# Nanobody variants against a bacterial nuclear transport factor 2 family protein

Target, a bacterial nuclear transport factor 2 family protein: MDPSNQGVKPKLDGLITEFFRAVSFETGGVPPYETIRDLFIERALLIKNVGTTPEISSVDEFIRPREALVRSGTLARFHEAEVSESTLIFGNVAHRFSAYTKSGTSSGIAFEARGMITTQFINTPAGWKMSAMA

Starting nanobody, numbered sequentially along the chain: QVQLQESGGGLVQAGGSLRLSCAKSGRPFEILAMGWFRQAPGKEREFVAAIIWLSGRTNYADSVKGRFTILRDKGMNTAYLQMNSLEPEDTAVYYCAALIEGDSPFGPELFWGQGTQVTVSS

Predicted starting complex, target first:
């Protein structure tokens, strides 16, 4: 193990844990979506490519529709969590491949899903932040 | 585009049985859950049953528990609603509903079938 990387992994773990915490909430709660902005660089990209056309979003474009769904009551509960990961760190950049689960209730219908997320990180003067998540 | 193809409705005598089916076709989007709602004349649409696609866990309205069973065939992207011991109060248009993860940035979308009439005569 590269000794220069030992303090980095926990910081990357923290970013991912906080991201999943920030999007999760129980019935009657309000997820703290605004805290997500601090996890990403200003020009970060969030990408959803599970359909036929990639959806590429800024952090605000990711947050705003979800806030609306929670506010309307359409999304009444949501939980998302990492179940396993592989992380590579090279100097001031890093890559993480995560398996995750999600569950919730949307439009009165319960759902569950699994998936994979790839995350890119960069070290900035303000510390490690995410630059892309797909 | 996503399409939900429904079948299996009709007229049946009280105590009888019907099986509804709903097949998702079109875009290869992931199904998160499928189910049925129903709407009787002059009433609001009400939840009947749903199945979580990944786990197979089911949920039923109290009014149909023990009489209706929802099943899925993942290979055929199809859900089935087996309706037994039908009562005149079950008469309604039954709408297939599916939560599907696709291109929307707003998360999974709810898609509706066009509805299937079920009529239970006494």

All structures and binding effects here are computed, not measured.

## 1. Ile52→Leu, Leu54→Gly, Ser55→Ala, Ser104→Lys

In CDR2, Ile52 and Leu54 lie along the target's Ala110–Arg114 strand, and Ser55 hydrogen-bonds to its Glu112. The backbone of CDR3's Ser104 bonds to target Lys48.

Predicted affinity is severely compromised, so the starting nanobody remains the working design. No reliable pose emerges. Removing both a hydrophobic side chain and a hydroxyl may loosen CDR2's hold on the strand.

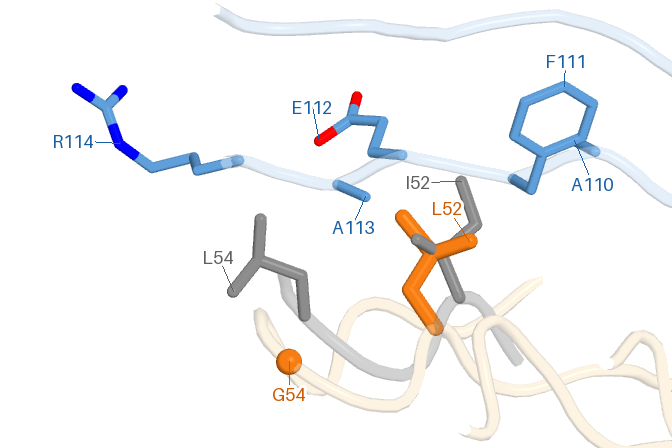
Ile52→Leu and Leu54→Gly beside target Ala110–Arg114, with old side chains gray, new ones orange and target residues blue. Throughout, dashed lines are the polar contacts of just the one model drawn; a bond that most other predictions lack is treated as absent in the text.

## 2. Ile52→Leu, Asp103→Gly, Ser104→Thr

Ile52 rests on target Ala110–Glu112. CDR3's Asp103 engages the target's Gly51–Thr53 loop, and Ser104 bonds to target Lys48.

Under these mutations, predicted affinity falls sharply, and they are discarded. The pose is again uncertain. Leu52 is common to both variants and may fit the strand poorly, but it is never tested alone.

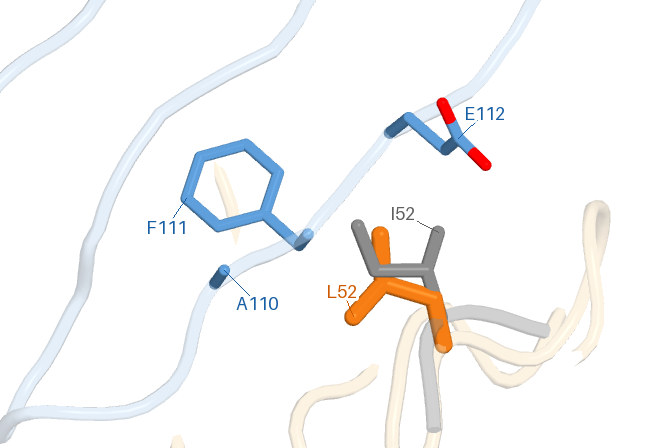
Ile52→Leu beside target Ala110, Phe111 and Glu112.

## 3. Phe29→Tyr, Pro105→Leu, Phe106→Trp

CDR1's Phe29 contacts target Gly51. In CDR3, Pro105 only grazes the target, while Phe106 sits on its helical Pro65.

Carrying these mutations, the binder is predicted to bind better and becomes the working design. Tyr29 adds a hydrogen bond to target Thr52, and Trp106 still meets Pro65. Leu105 packs against target Lys48, Glu55 and Ser57, with backbone bonds to Glu55 and Arg66. Replacing proline frees a backbone NH and adds reach, which may contribute.

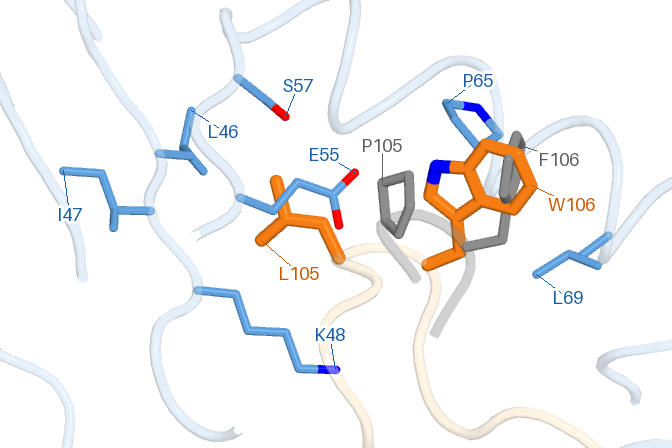
Pro105→Leu and Phe106→Trp near target Lys48, Glu55, Ser57 and Pro65.

## 4. Glu101→Asn, Ser104→Gln, Leu105→Pro

CDR3's Glu101 forms salt bridges with target Lys48 and Lys102. Ser104 bonds to the same Lys48, and Leu105 makes the contacts just described.

This sequence is expected to bind more loosely and is set aside. Gln104 keeps the backbone bond, but Asn101 offers Lys48 only a neutral hydrogen bond, and Pro105 makes glancing contact. Lost charge pairing and lost packing could both matter.

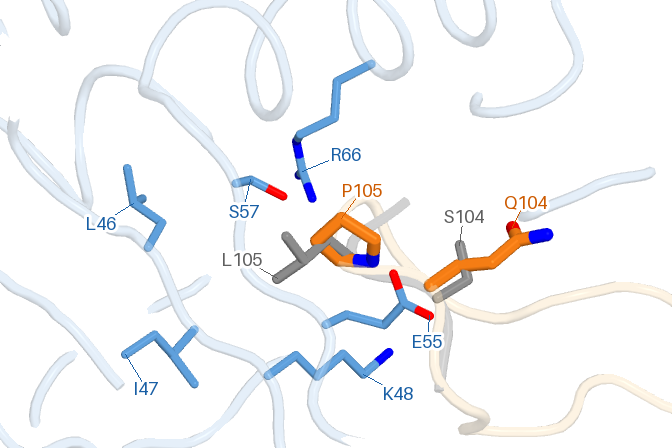
Leu105→Pro and Ser104→Gln near target Lys48, Glu55, Ser57 and Arg66.

## 5. Tyr29→Phe, Ile52→Arg, Ser55→Gly, Leu110→Phe

Tyr29 bonds to target Thr52, Ile52 and Ser55 both meet target Glu112, and CDR3's Leu110 brushes target Ser107 and Ile109.

The predicted effect is strongly unfavorable, and the working design stands. Phe110 packs more closely and Arg52 forms a salt bridge with Glu112. However, the binder's Arg57 loses its own bridge to that residue, and the hydrogen bonds from positions 29 and 55 disappear. The new arginine seems merely to displace an existing partner.

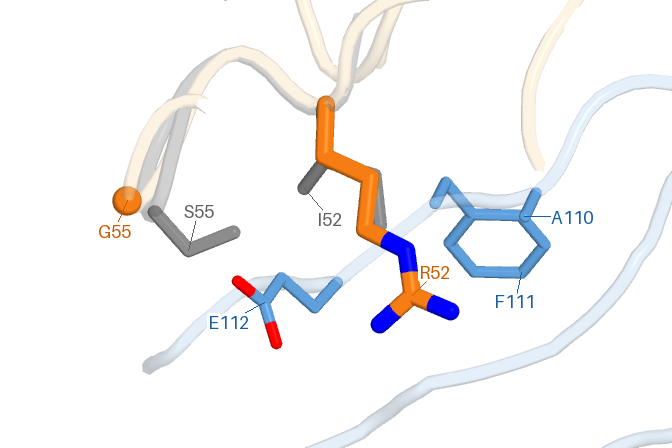
Ile52→Arg and Ser55→Gly beside target Ala110, Phe111 and Glu112.

## 6. Ala33→Leu, Leu99→Ile, Glu101→Gln, Asp103→Glu

CDR1's Ala33 lies lightly against target Ile109–Phe111, and CDR3's Leu99 packs on target Ser106, Ile109 and Phe111. Glu101 pairs with both target lysines, while Asp103 holds the Gly51–Thr53 loop.

For this variant, predicted binding deteriorates greatly, and nothing is kept. Without a dependable pose, crowding near Phe111 and the lost charge at 101 are only possible causes.

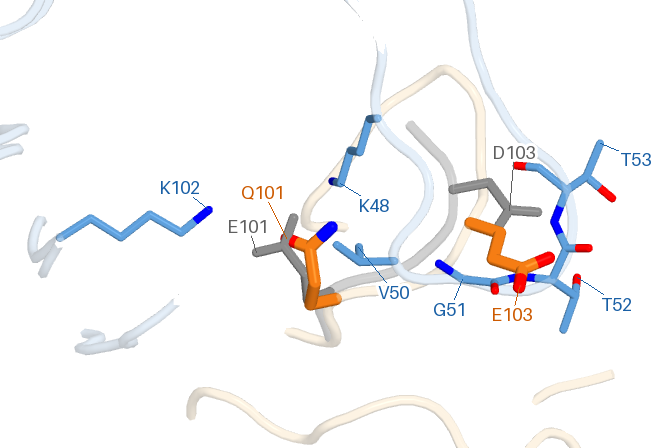
Asp103→Glu and Glu101→Gln near target Lys48, Thr52 and Lys102, with the designs superimposed.

## 7. Leu32→Arg, Leu99→Phe, Glu101→Val

CDR1's Leu32 joins Leu99 on target Phe111, and Glu101 bridges target Lys48 and Lys102.

Predicted affinity is badly compromised, so the variant is dropped. The nanobody docks differently: Phe99 meets target Tyr33, Arg66 and Val70, Val101 meets Phe78 and Phe111, and Arg32 makes little contact. Putting charge on a hydrophobic patch while removing it beside the lysines probably undermines the original arrangement.

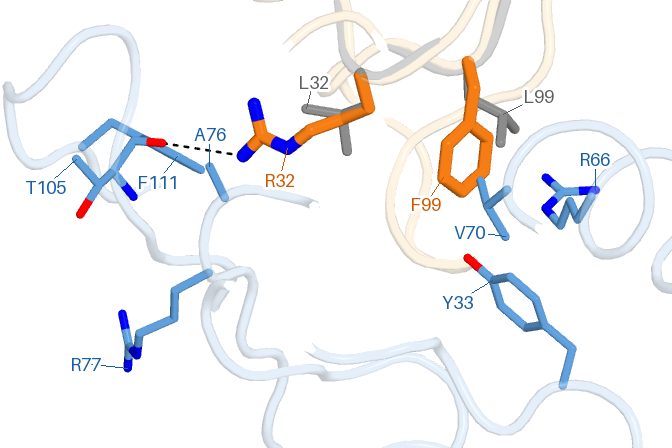
Leu99→Phe and Leu32→Arg near target Tyr33, Arg66, Val70 and Phe111, with the designs superimposed.

## 8. Leu32→Gln, Ile52→Pro, Gly102→Pro

Leu32 and Ile52 both touch target Phe111. CDR3's Gly102 bonds through its backbone to target Lys48.

Under these mutations, computed affinity drops steeply, and the working design is unchanged. The pose shifts, Gln32 and Pro52 both leave Phe111, and Pro102 loses the backbone bond. Uncovering the aromatic ring and stiffening CDR3 may both be costly.

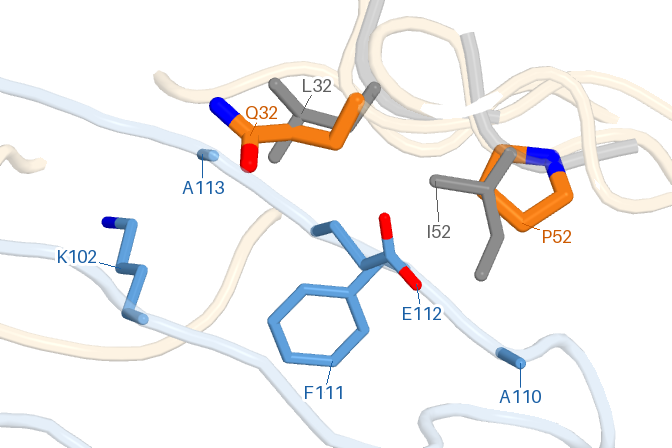
Ile52→Pro and Leu32→Gln beside target Ala110–Ala113.

## 9. Glu101→Ala, Gly102→Asp, Asp103→His

These consecutive CDR3 residues engage target Lys48, Lys102 and the Gly51–Thr53 loop.

Carrying the mutations, the binder is predicted to bind far worse than the working design, which stays. In a shifted pose, Ala101 has no stable contact, Asp102 pairs with target Lys48, and His103 rests on target Val50. An acid one position along apparently cannot make up for the lost network.

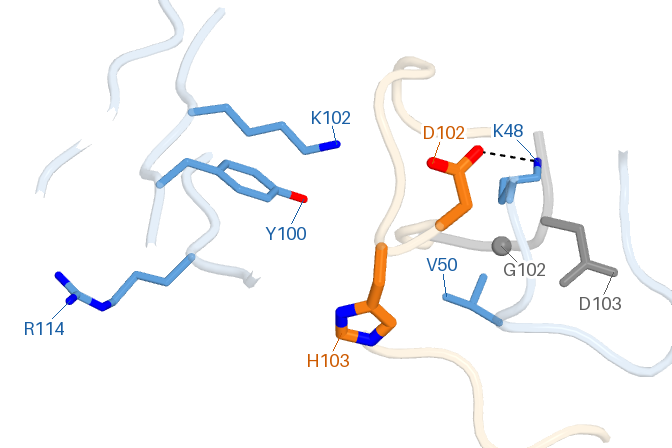
Asp103→His and Gly102→Asp near target Lys48, Val50 and Lys102, with the designs superimposed.

## 10. Gly102→Thr, Gly107→Val, Leu110→Ile

Gly102 bonds to target Lys48. Further along CDR3, Gly107 skims target Lys48 and Arg66, and Leu110 skims target Ser107 and Ile109.

This sequence is expected to bind more tightly and takes over as the working design. Thr102 preserves the backbone bond, Val107 reaches target Leu69, and Ile110 settles on Ser107. Trp106 gains target Leu46, although Tyr29 loses its bond to Thr52. The β-branched side chains may add packing while steadying the loop.

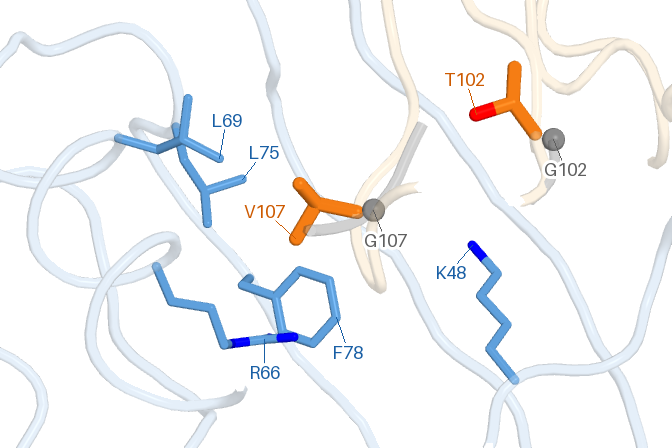
Gly102→Thr and Gly107→Val near target Lys48, Arg66 and Leu69.

## 11. Ile52→Trp, Leu54→Trp, Glu101→Gln

Ile52 and Leu54 cover the target's Ala110–Arg114 strand, and Glu101 pairs with target Lys48 and Lys102.

The predicted effect is highly unfavorable, and none of the mutations is retained. No trustworthy pose is found. Two indole rings may be too bulky for the strand, and glutamine cannot form salt bridges.

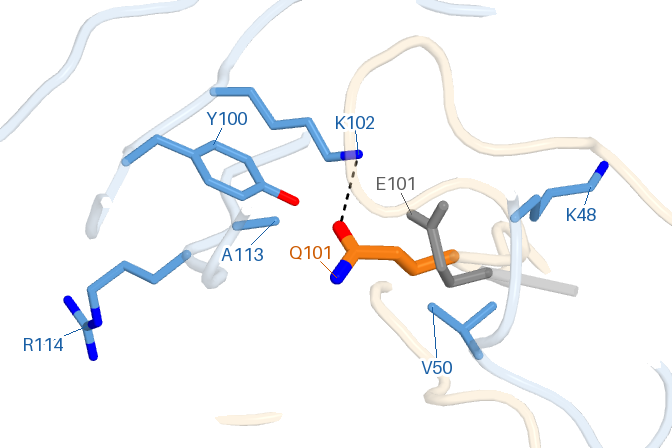
Glu101→Gln near target Lys48 and Lys102.

## 12. Thr102→Gly, Asp103→Ser, Trp106→Phe, Ile110→Leu

Thr102 bonds to target Lys48, Asp103 to target Gly51, and Ile110 touches target Ser107. Trp106 now packs against target Leu46, Ile47, Lys48 and Phe62.

For this variant, predicted binding deteriorates, and the working design holds. Gly102 keeps its bond, but Ser103 and Leu110 make only faint contact. Phe106 retains Phe62 and gains a backbone bond to target Arg66, yet leaves Leu46–Lys48. The smaller ring probably fills this site less well.

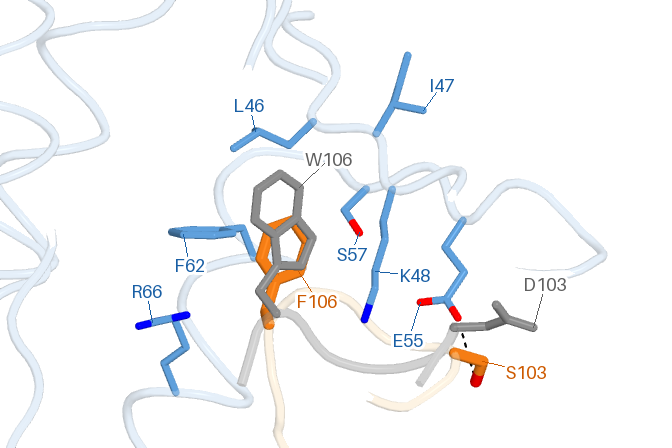
Trp106→Phe and Asp103→Ser near target Leu46–Lys48, Glu55, Phe62 and Arg66.

## 13. Leu32→Ile, Leu105→Tyr, Pro108→Glu

Leu32 contacts target Phe111 and Ala113, and CDR3's Pro108 also meets Phe111. Leu105 makes backbone bonds to target Lys48 and Glu55.

Predicted affinity is reduced, so the variant is left behind. Ile32 and Glu108 preserve the packing, and Glu108 adds a salt bridge to target Lys102. Tyr105, however, takes over target Leu46–Lys48 from Trp106, suggesting that the neighboring aromatics compete for one site.

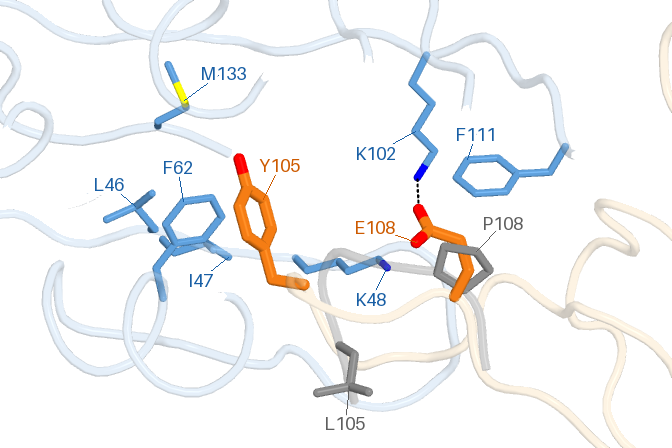
Leu105→Tyr and Pro108→Glu near target Leu46–Lys48, Phe62, Lys102 and Phe111.

## 14. Tyr29→Leu, Ala33→Arg, Ser104→Arg

Ala33 sits against target Phe111, while Tyr29 and Ser104 only graze target Gly51 and Glu55, respectively.

Under these mutations, predicted affinity falls drastically, and they are discarded. The pose is unresolved. Like leucine earlier, arginine may be too large for position 33, though neither is tested alone.

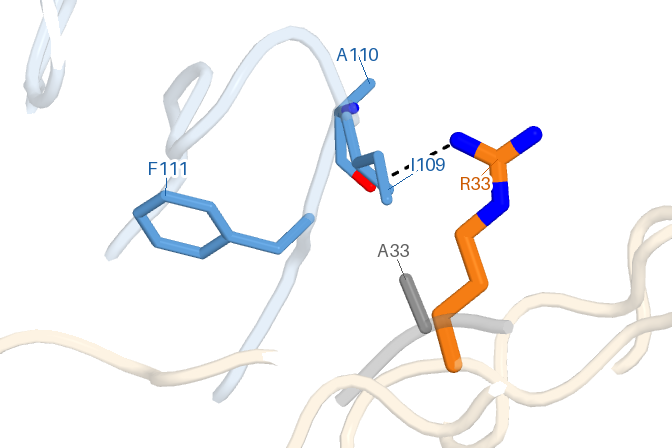
Ala33→Arg beside target Ile109, Ala110 and Phe111.

## 15. Pro28→Glu, Leu32→Phe, Glu101→Asp, Asp103→Ser

CDR1's Pro28 has no lasting contact, and Leu32 covers target Phe111 and Ala113. Glu101 bridges both target lysines, and Asp103 bonds to target Gly51.

Carrying these mutations, the binder is predicted to bind better and becomes the working design. Phe32 extends its packing to target Lys102, Asp101 keeps the Lys48 salt bridge, and Ser103 bonds to Lys48 through its backbone. Glu28 just brushes target Thr52. Broader packing with the charge preserved may explain the gain. Ser103 also appears in weaker-ranked variant 12, so its own effect is unclear.

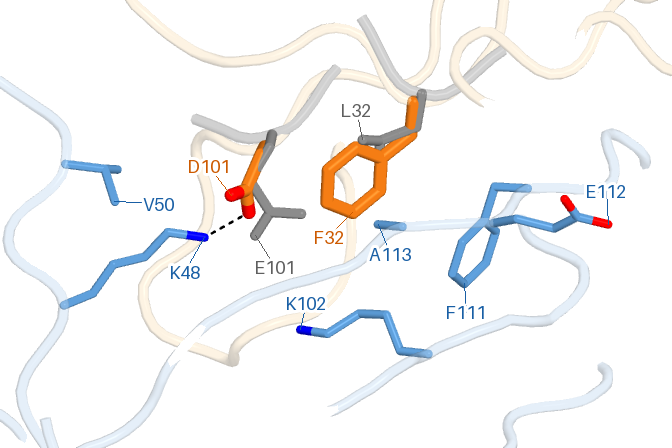
Leu32→Phe and Glu101→Asp near target Lys48, Lys102, Phe111 and Ala113.

## The resulting design

Variant 15 is the best overall, combining the mutations of variants 3, 10 and 15. It is predicted to bind far better than the starting nanobody, with a confidently modelled interface.

Final sequence: QVQLQESGGGLVQAGGSLRLSCAKSGREYEIFAMGWFRQAPGKEREFVAAIIWLSGRTNYADSVKGRFTILRDKGMNTAYLQMNSLEPEDTAVYYCAALIDTSSLWVPEIFWGQGTQVTVSS

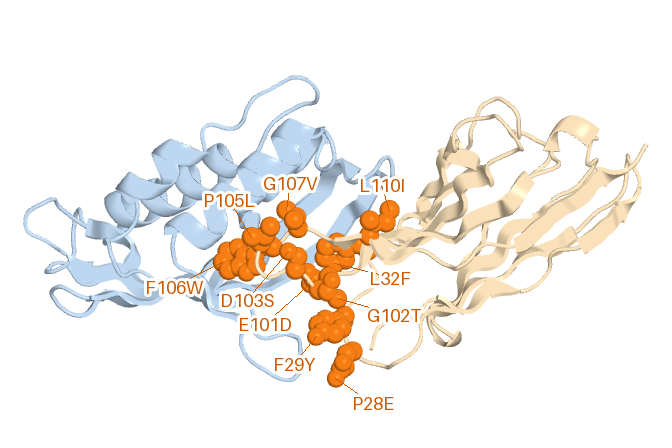
The final complex, with the target pale blue, the binder pale orange and side chains that differ from the start as orange spheres.

## What the predictions favor

Because mutations always come in groups, these preferences are inferences.

Around target Ile109–Arg114, the predictions favor hydrophobic cover from the binder's Phe32, Phe37, Ile52, Leu54, Leu99 and Pro108, with Ser55 and Arg57 serving target Glu112. Every variant that replaces Ile52 or enlarges Ala33 fares far worse.

Target Lys48 calls for an acid at binder position 101, either glutamate or aspartate, and for backbone hydrogen bonding from the CDR3 residues just after it. No variant with a neutral residue at 101 improves.

The target's hydrophobic site, including Phe19, Leu46, Ile47, Phe62, Ile117 and Met133, suits tryptophan at binder position 106. Beside it, the predictions favor Leu105 against the target's Phe62–Arg66 helix, Val107 on target Phe78 and Ile110 on target Ser107.

They argue against proline at binder positions 102 or 105, a competing aromatic at 105, polar residues at 32, and new salt bridges that come at the expense of established contacts.